# Substitutions in an antibody Fv directed at SdhE

SdhE is an FAD assembly factor from Gammaproteobacteria. The site considered here consists mainly of two helical stretches near its N-terminus and the loop between them, a surface bearing several arginines and two tryptophans.

Target sequence: MEPDSRTRWRCRRGMLENDWLLGQFLAQGYAQLDQEGRDAFERLLDYPDNVLLDVVMGRQTTVDDGIARLVPAIRAAAQAAPAP

Starting antibody Fv: VH: QVQLQQSGPRLVRPSQTLSLTCAISGDSVNAEGVAWSWIRQSPSRGLEWLGRTAYRSTWYNDYAVSVKSRITVNPDTSRNQFTLQLNSVTPEDTALYYCARLNADDDAFDIWGQGTLVTVSS VL: QSALTQPASVSGSPGQSITISCTGTSSDGGIYFPVSWYQQHPDKAPKVLLYEDSERPSGVSSRFSGSKSGNTASLTISGLQAEDQADYHCSSYAFILGWVFGGGTKLTVL

Modelled complex:
Amino acid sequence: MEPDSRTRWRCRRGMLENDWLLGQFLAQGYAQLDQEGRDAFERLLDYPDNVLLDVVMGRQTTVDDGIARLVPAIRAAAQAAPAP
Amino acid sequence: QVQLQQSGPRLVRPSQTLSLTCAISGDSVNAEGVAWSWIRQSPSRGLEWLGRTAYRSTWYNDYAVSVKSRITVNPDTSRNQFTLQLNSVTPEDTALYYCARLNADDDAFDIWGQGTLVTVSS
Amino acid sequence: QSALTQPASVSGSPGQSITISCTGTSSDGGIYFPVSWYQQHPDKAPKVLLYEDSERPSGVSSRFSGSKSGNTASLTISGLQAEDQADYHCSSYAFILGWVFGGGTKLTVL
């Protein structure tokens, strides 16, 4: 299922690192999510930018199991993208 | 009806700060689901998005890389308006400046101000 | 240089159909996000014509239609009318750059 416009808008946060990570995932990985994955993604977007980055980069763990399962897919999409 | 009314000076000298104001009627500057944006237009570069401010529990700002070191977009809830400040201007900043609303539901700029032609010249 | 390339001009006669293209040209390899289109008459602000590649706002004629395939978005105007003579701009969100616009296409109705 493709992301809707509200989800895309929430991924544009004004922080280069997060915007790139989330944007690549929207383009390359989001469509494969089931409903639980999409719900977890929306909860991830509720995190402050510094927490979101640290969770996605593996510098901080999250107690949300749905978000934790999502992190490898987000990193995989970023690794698959051409370097800027 | 949502309307955007622009105001500000038309002539700015090099190295000074360009300041423009966009007053909002029919909507609130802190409404959720919209971003309040500045876009400029010149013959050499066409339409160029400069940046925006948006409210979602707190204020989020996002700026074009080309101007990020010089730009600030500020909301003013008491006057229901938002402003553009662009520091250290050069003649390359001469353009027709628009404020515009990005609607998150459409992912598009659905309401535009009337435009302000700003000349940067000695 | 715009990250989105449009032809500088197109022309058509009343009643004909024309298509304006919008192609990604940045180092990010294309258009990854939905495209919006804006119509701009002389001395007027742009007005949103299409969003989400093909959706029309209320009040926009069904003569305007849009599509996107791969790296290229297209605006098609059928039943061309004199008042369609204007500039047309595409826009999309680009990685790292933020919102970007094409260079614009001047449509002349002959």

Residues are numbered sequentially along each chain, without an antibody numbering scheme. All structures and binding effects below are computed predictions that only experiments could confirm.

## Heavy-chain Y60R

Heavy-chain Tyr60, in CDR-H2, rests against target Arg13. With Y60R, the modelled interface improves. The arginine forms a salt bridge to target Asp49, which probably outweighs its proximity to the like charge of Arg13. This variant becomes the working design.

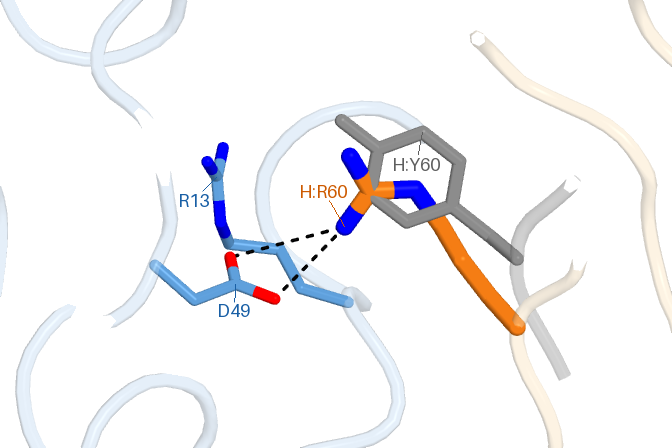
Heavy-chain Y60R beside target Arg13 and Asp49, with the old side chain gray, the new one orange and target residues blue. Only one of the repeated predictions is pictured each time, with dashes for its possible hydrogen bonds; the text counts only contacts that most of the models share.

## Heavy-chain R52I and D107Y

Heavy-chain Arg52 (CDR-H2) hydrogen-bonds to the backbone of target Arg12, while heavy-chain Asp107 (CDR-H3) forms salt bridges with target Arg8 and Arg12. When R52I and D107Y are combined, the modelled interface deteriorates sharply, and the antibody cannot be placed reliably. The loss of these polar interactions is a likely cause, although the two effects cannot be separated. Neither substitution is kept.

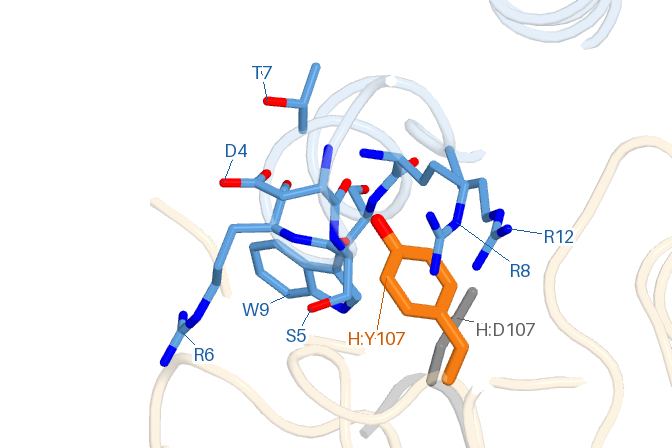
Heavy-chain D107Y, overlaid on the working design's pose, near target Arg8, Trp9 and Arg12.

## Heavy-chain N61S and light-chain P34W

Heavy-chain Asn61 (CDR-H2) only grazes target Gly14, and light-chain Pro34 (CDR-L1) lies against target Arg8. Making N61S and P34W causes a large deterioration in the modelled interface, so the working design stands. No dependable binding geometry emerges. A bulky tryptophan may crowd Arg8, or the loop may need proline's rigidity, but the serine could also contribute.

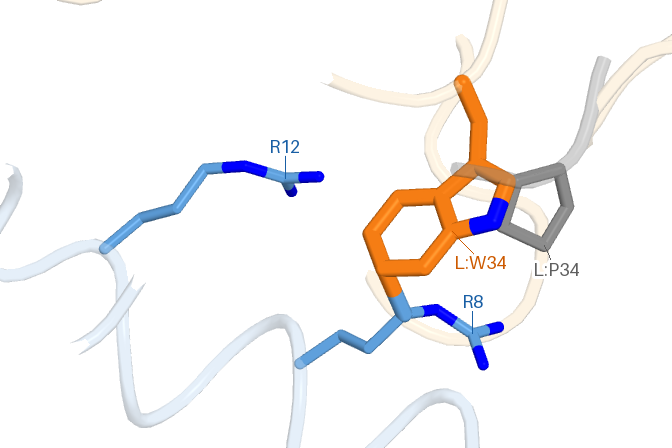
Light-chain P34W with target Arg8 and Arg12.

## Heavy-chain R56Q and R60Y

In CDR-H2, heavy-chain Arg56 contacts target Trp9 and Arg10 and hydrogen-bonds to the Arg10 backbone, despite nearby positive charges. Heavy-chain Arg60 pairs with target Asp49. Under R56Q and R60Y, the modelled interface deteriorates greatly, leaving the new contacts uncertain. Since the starting design accommodates Tyr60, shortening residue 56 is a plausible contributor, though it is not tested alone. Both arginines stay.

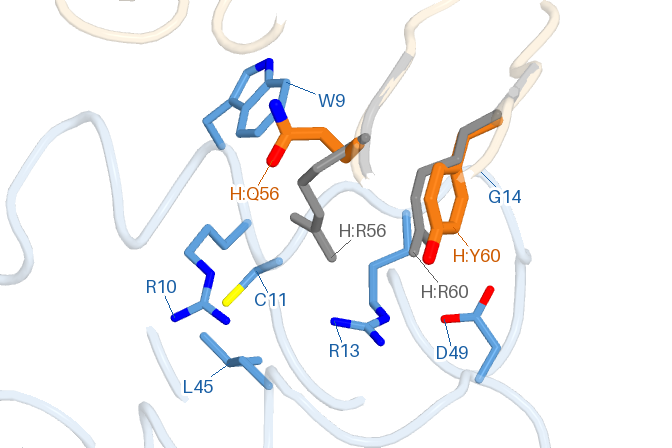
Heavy-chain R56Q and R60Y, overlaid on the working design's pose, near target Trp9, Arg10, Arg13 and Asp49.

## Light-chain F95I

Light-chain Phe95, in CDR-L3, lies along a target helix at Gly23, Gln24 and Ala27. The modelled interface improves greatly with F95I. Isoleucine still covers Gly23 and Gln24 but exchanges Ala27 for target Trp20, while neighboring light-chain Ile96 gains target Leu16 and leaves Pro84. The compact, branched side chain probably fits this helical face better than a flat ring. The working design takes up F95I.

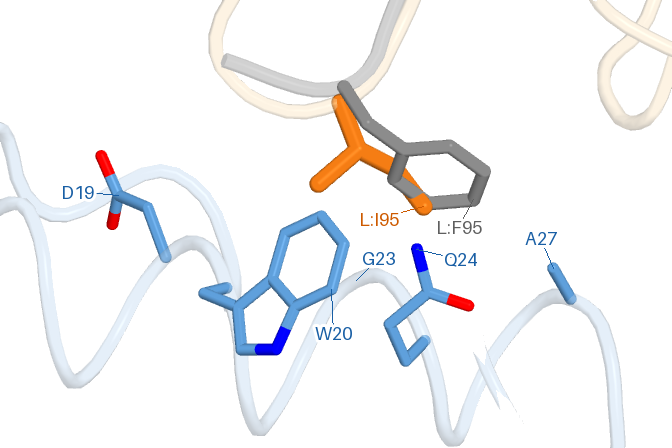
Light-chain F95I with target Trp20, Gly23, Gln24 and Ala27.

## Heavy-chain R60Y and A104D

Heavy-chain Arg60 bridges to target Asp49. Heavy-chain Ala104 (CDR-H3) touches target Trp9 and hydrogen-bonds through its backbone to target Ser5. With R60Y and A104D, the modelled interface deteriorates severely, and the pair is set aside. The complex is too uncertain to interpret in detail, but placing a carboxylate against Trp9 could be costly, on top of losing the salt bridge.

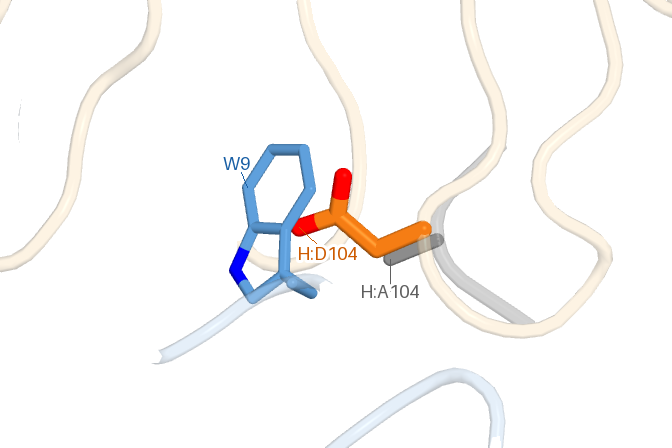
Heavy-chain A104D, overlaid on the working design's pose, beside target Trp9.

## Heavy-chain R60K and light-chain Y32M

Heavy-chain Arg60 sits near target Arg13 as it pairs with Asp49, and light-chain Tyr32 (CDR-L1) contacts target Ala27. Together, R60K and Y32M improve the modelled interface. Lysine keeps the salt bridge without the close approach to Arg13, methionine still meets Ala27, and light-chain Phe33 gains target Gly23. Reduced repulsion, better packing or both may be responsible. Both substitutions are carried forward.

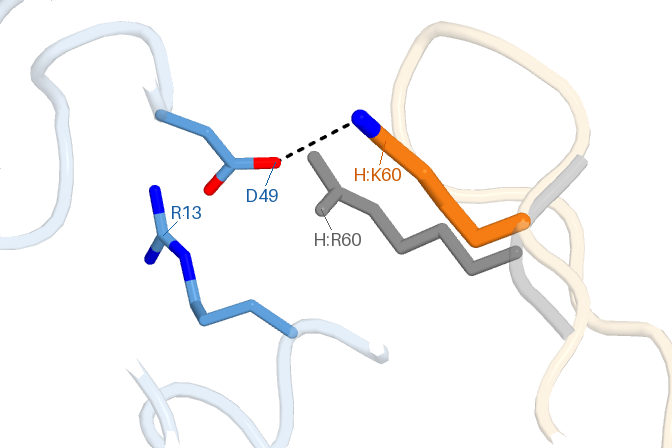
Heavy-chain R60K with target Arg13 and Asp49.

## Light-chain M32L

Light-chain Met32 now rests on target Ala27. M32L leaves the modelled interface essentially unchanged. Leucine makes the same contact, suggesting that either nonpolar side chain can cover the alanine's methyl group. The working design retains methionine.

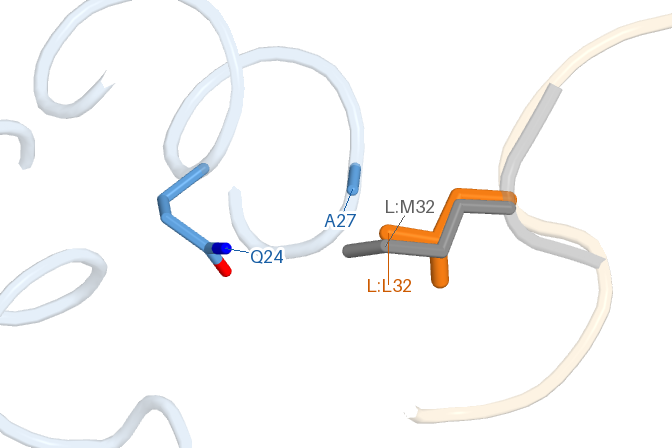
Light-chain M32L with target Gln24 and Ala27.

## Light-chain Y93D

Light-chain Tyr93, in CDR-L3, lies against target Arg12. After Y93D, the modelled interface deteriorates markedly. The new aspartate forms a salt bridge with Arg12, as does heavy-chain Asp62, but Arg12 loses its contacts with heavy-chain Asp107 and light-chain Trp99. New charge pairs apparently cannot compensate for removing the aromatic ring and rearranging the arginine's partners. Tyrosine stays.

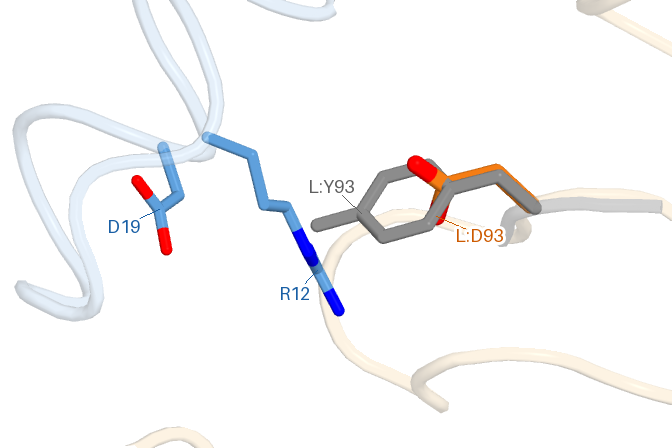
Light-chain Y93D with target Arg12 and Asp19.

## Heavy-chain R56V and light-chain I95N

Heavy-chain Arg56 now hydrogen-bonds to the target backbone at Trp9, Arg10 and Arg12, and light-chain Ile95 covers target Trp20, Gly23 and Gln24. Combining R56V with I95N brings a steep deterioration in the modelled interface, with no trustworthy placement of the antibody. Valine's side chain cannot donate hydrogen bonds, and polar asparagine is ill suited to nonpolar packing, so either may be responsible. Neither is adopted.

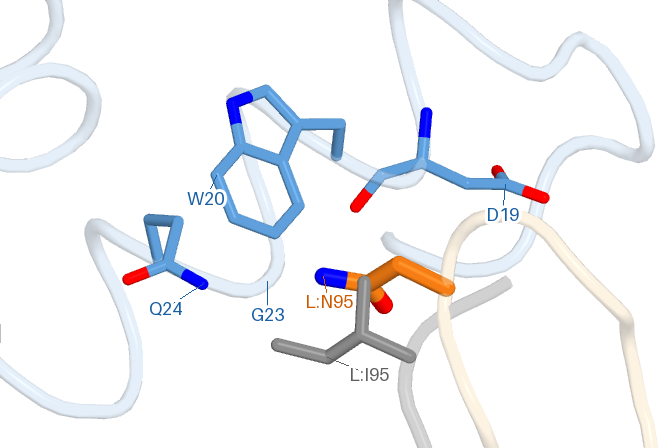
Light-chain I95N with target Asp19, Trp20, Gly23 and Gln24.

## Heavy-chain D106N

Heavy-chain Asp106, in CDR-H3, makes only glancing contact with target Ser5. The modelled interface holds steady with D106N. Asparagine is equally peripheral, so the charge here seems to matter little. The working design keeps aspartate.

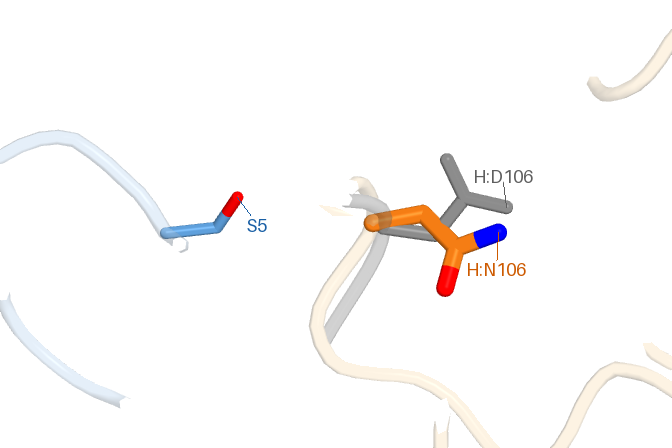
Heavy-chain D106N beside target Ser5.

## Heavy-chain A54D and A104V

Heavy-chain Ala54 (CDR-H2) and Ala104 both touch target Trp9, and Ala104 also meets target Ser5 and Arg6. With A54D and A104V, the modelled interface improves, and both enter the working design. The new residues keep the same partners. Heavy-chain Arg52 now reaches Trp9, while heavy-chain Arg56 loses its hydrogen bond to target Arg10 and its proximity to target Arg13. Fuller packing around Trp9 or better charge balance might explain the gain, but neither substitution can be credited alone.

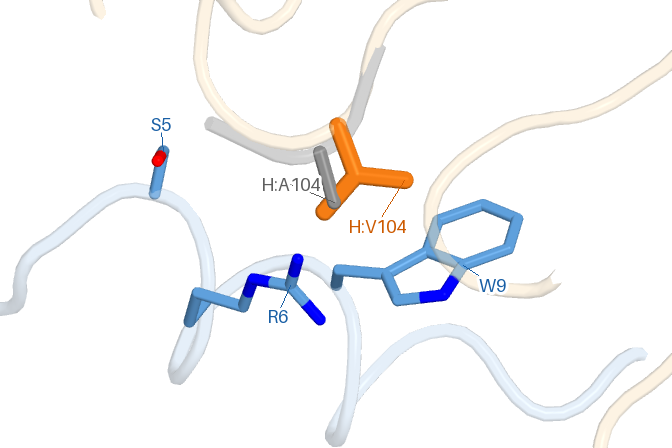
Heavy-chain A104V with target Ser5, Arg6 and Trp9.

## Heavy-chain K60Y and light-chain Y93W

Heavy-chain Lys60 by now only brushes target Arg13 and Asp49, while light-chain Tyr93 still contacts target Arg12. K60Y and Y93W produce little net change in the modelled interface and are not kept. Tyrosine settles against Arg13 and tryptophan against Arg12. The Asp49 pairing may be dispensable in this setting, and another aromatic ring may serve at position 93, although opposing effects could also cancel.

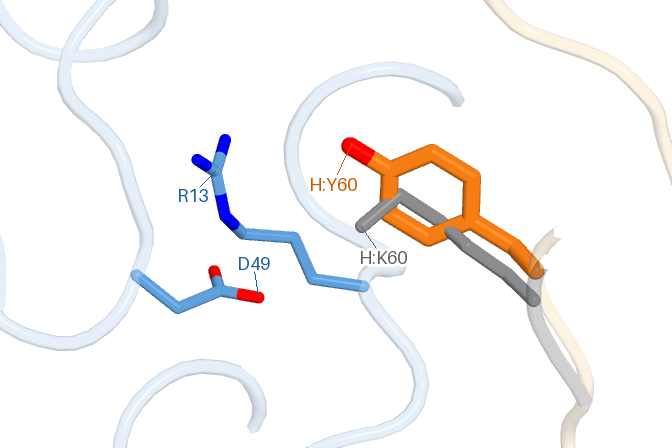
Heavy-chain K60Y with target Arg13 and Asp49.

## Light-chain I96L

Light-chain Ile96, in CDR-L3, contacts target Leu16, Asp19 and Trp20. With I96L, the modelled interface is much as before. Leucine trades Asp19 for target Pro84 but keeps Leu16 and Trp20, which probably preserves the useful hydrophobic packing. Isoleucine remains.

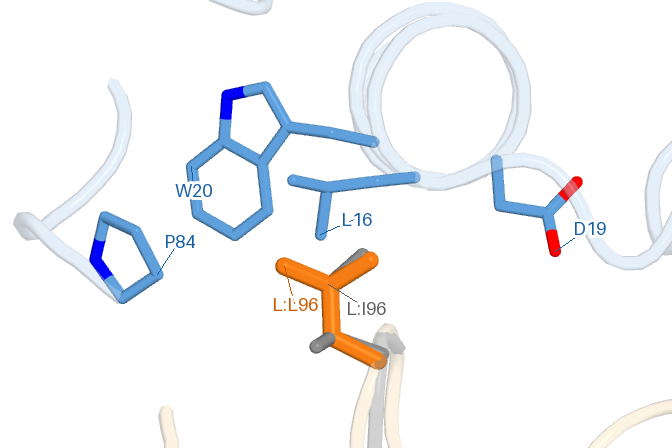
Light-chain I96L with target Leu16, Asp19, Trp20 and Pro84.

## Heavy-chain D107S

Heavy-chain Asp107 pairs with target Arg8 and Arg12. The modelled interface deteriorates strongly under D107S. Serine offers only a hydrogen bond to Arg8, and heavy-chain Val104 loses its backbone hydrogen bond to target Ser5. A neutral hydroxyl seems unable to replace a carboxylate between two arginines, so aspartate is retained.

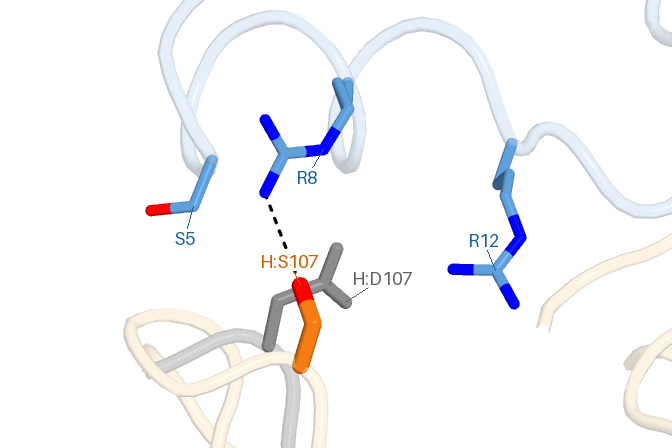
Heavy-chain D107S with target Ser5, Arg8 and Arg12.

## The resulting design

The best design in the series carries heavy-chain A54D, Y60K and A104V with light-chain Y32M and F95I. Its modelled interface is confidently predicted and greatly improved over the start.

Final sequence: VH: QVQLQQSGPRLVRPSQTLSLTCAISGDSVNAEGVAWSWIRQSPSRGLEWLGRTDYRSTWKNDYAVSVKSRITVNPDTSRNQFTLQLNSVTPEDTALYYCARLNVDDDAFDIWGQGTLVTVSS VL: QSALTQPASVSGSPGQSITISCTGTSSDGGIMFPVSWYQQHPDKAPKVLLYEDSERPSGVSSRFSGSKSGNTASLTISGLQAEDQADYHCSSYAIILGWVFGGGTKLTVL

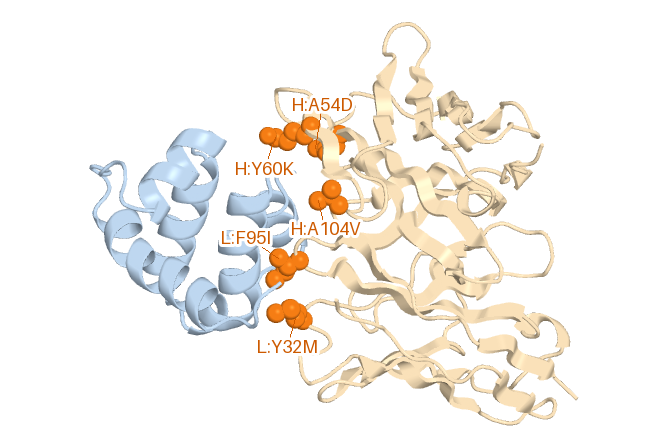
The whole complex, with SdhE pale blue, the antibody pale orange and side chains that differ from the start as orange spheres.

## What SdhE wants from a binder

The predictions favor acidic side chains placed precisely against the target's arginines. Heavy-chain Asp107, between target Arg8 and Arg12, has the clearest support. Heavy-chain Asp105 and light-chain Glu52 pair with target Arg6 and Arg8, respectively, but are not varied here. Arg12 also appears to prefer an aromatic neighbor at light-chain position 93.

Around target Trp9, the favored arrangement combines a small nonpolar residue at heavy-chain 104 with heavy-chain Arg52 and Arg56, which hydrogen-bond to the target backbone. This evidence comes only from paired substitutions. Along the helix bearing target Trp20, the models favor isoleucine at light-chain 95 and accept similar nonpolar alternatives at light-chain 32 and 96. A positive charge at heavy-chain 60 seems helpful when it reaches target Asp49.

The predictions argue against neutralizing heavy-chain Asp107 or replacing the ring at light-chain 93 with an acid. More tentatively, they disfavor shortening heavy-chain Arg52 or Arg56, adding negative charge at heavy-chain 104, and introducing bulk at light-chain 34 or polarity at light-chain 95.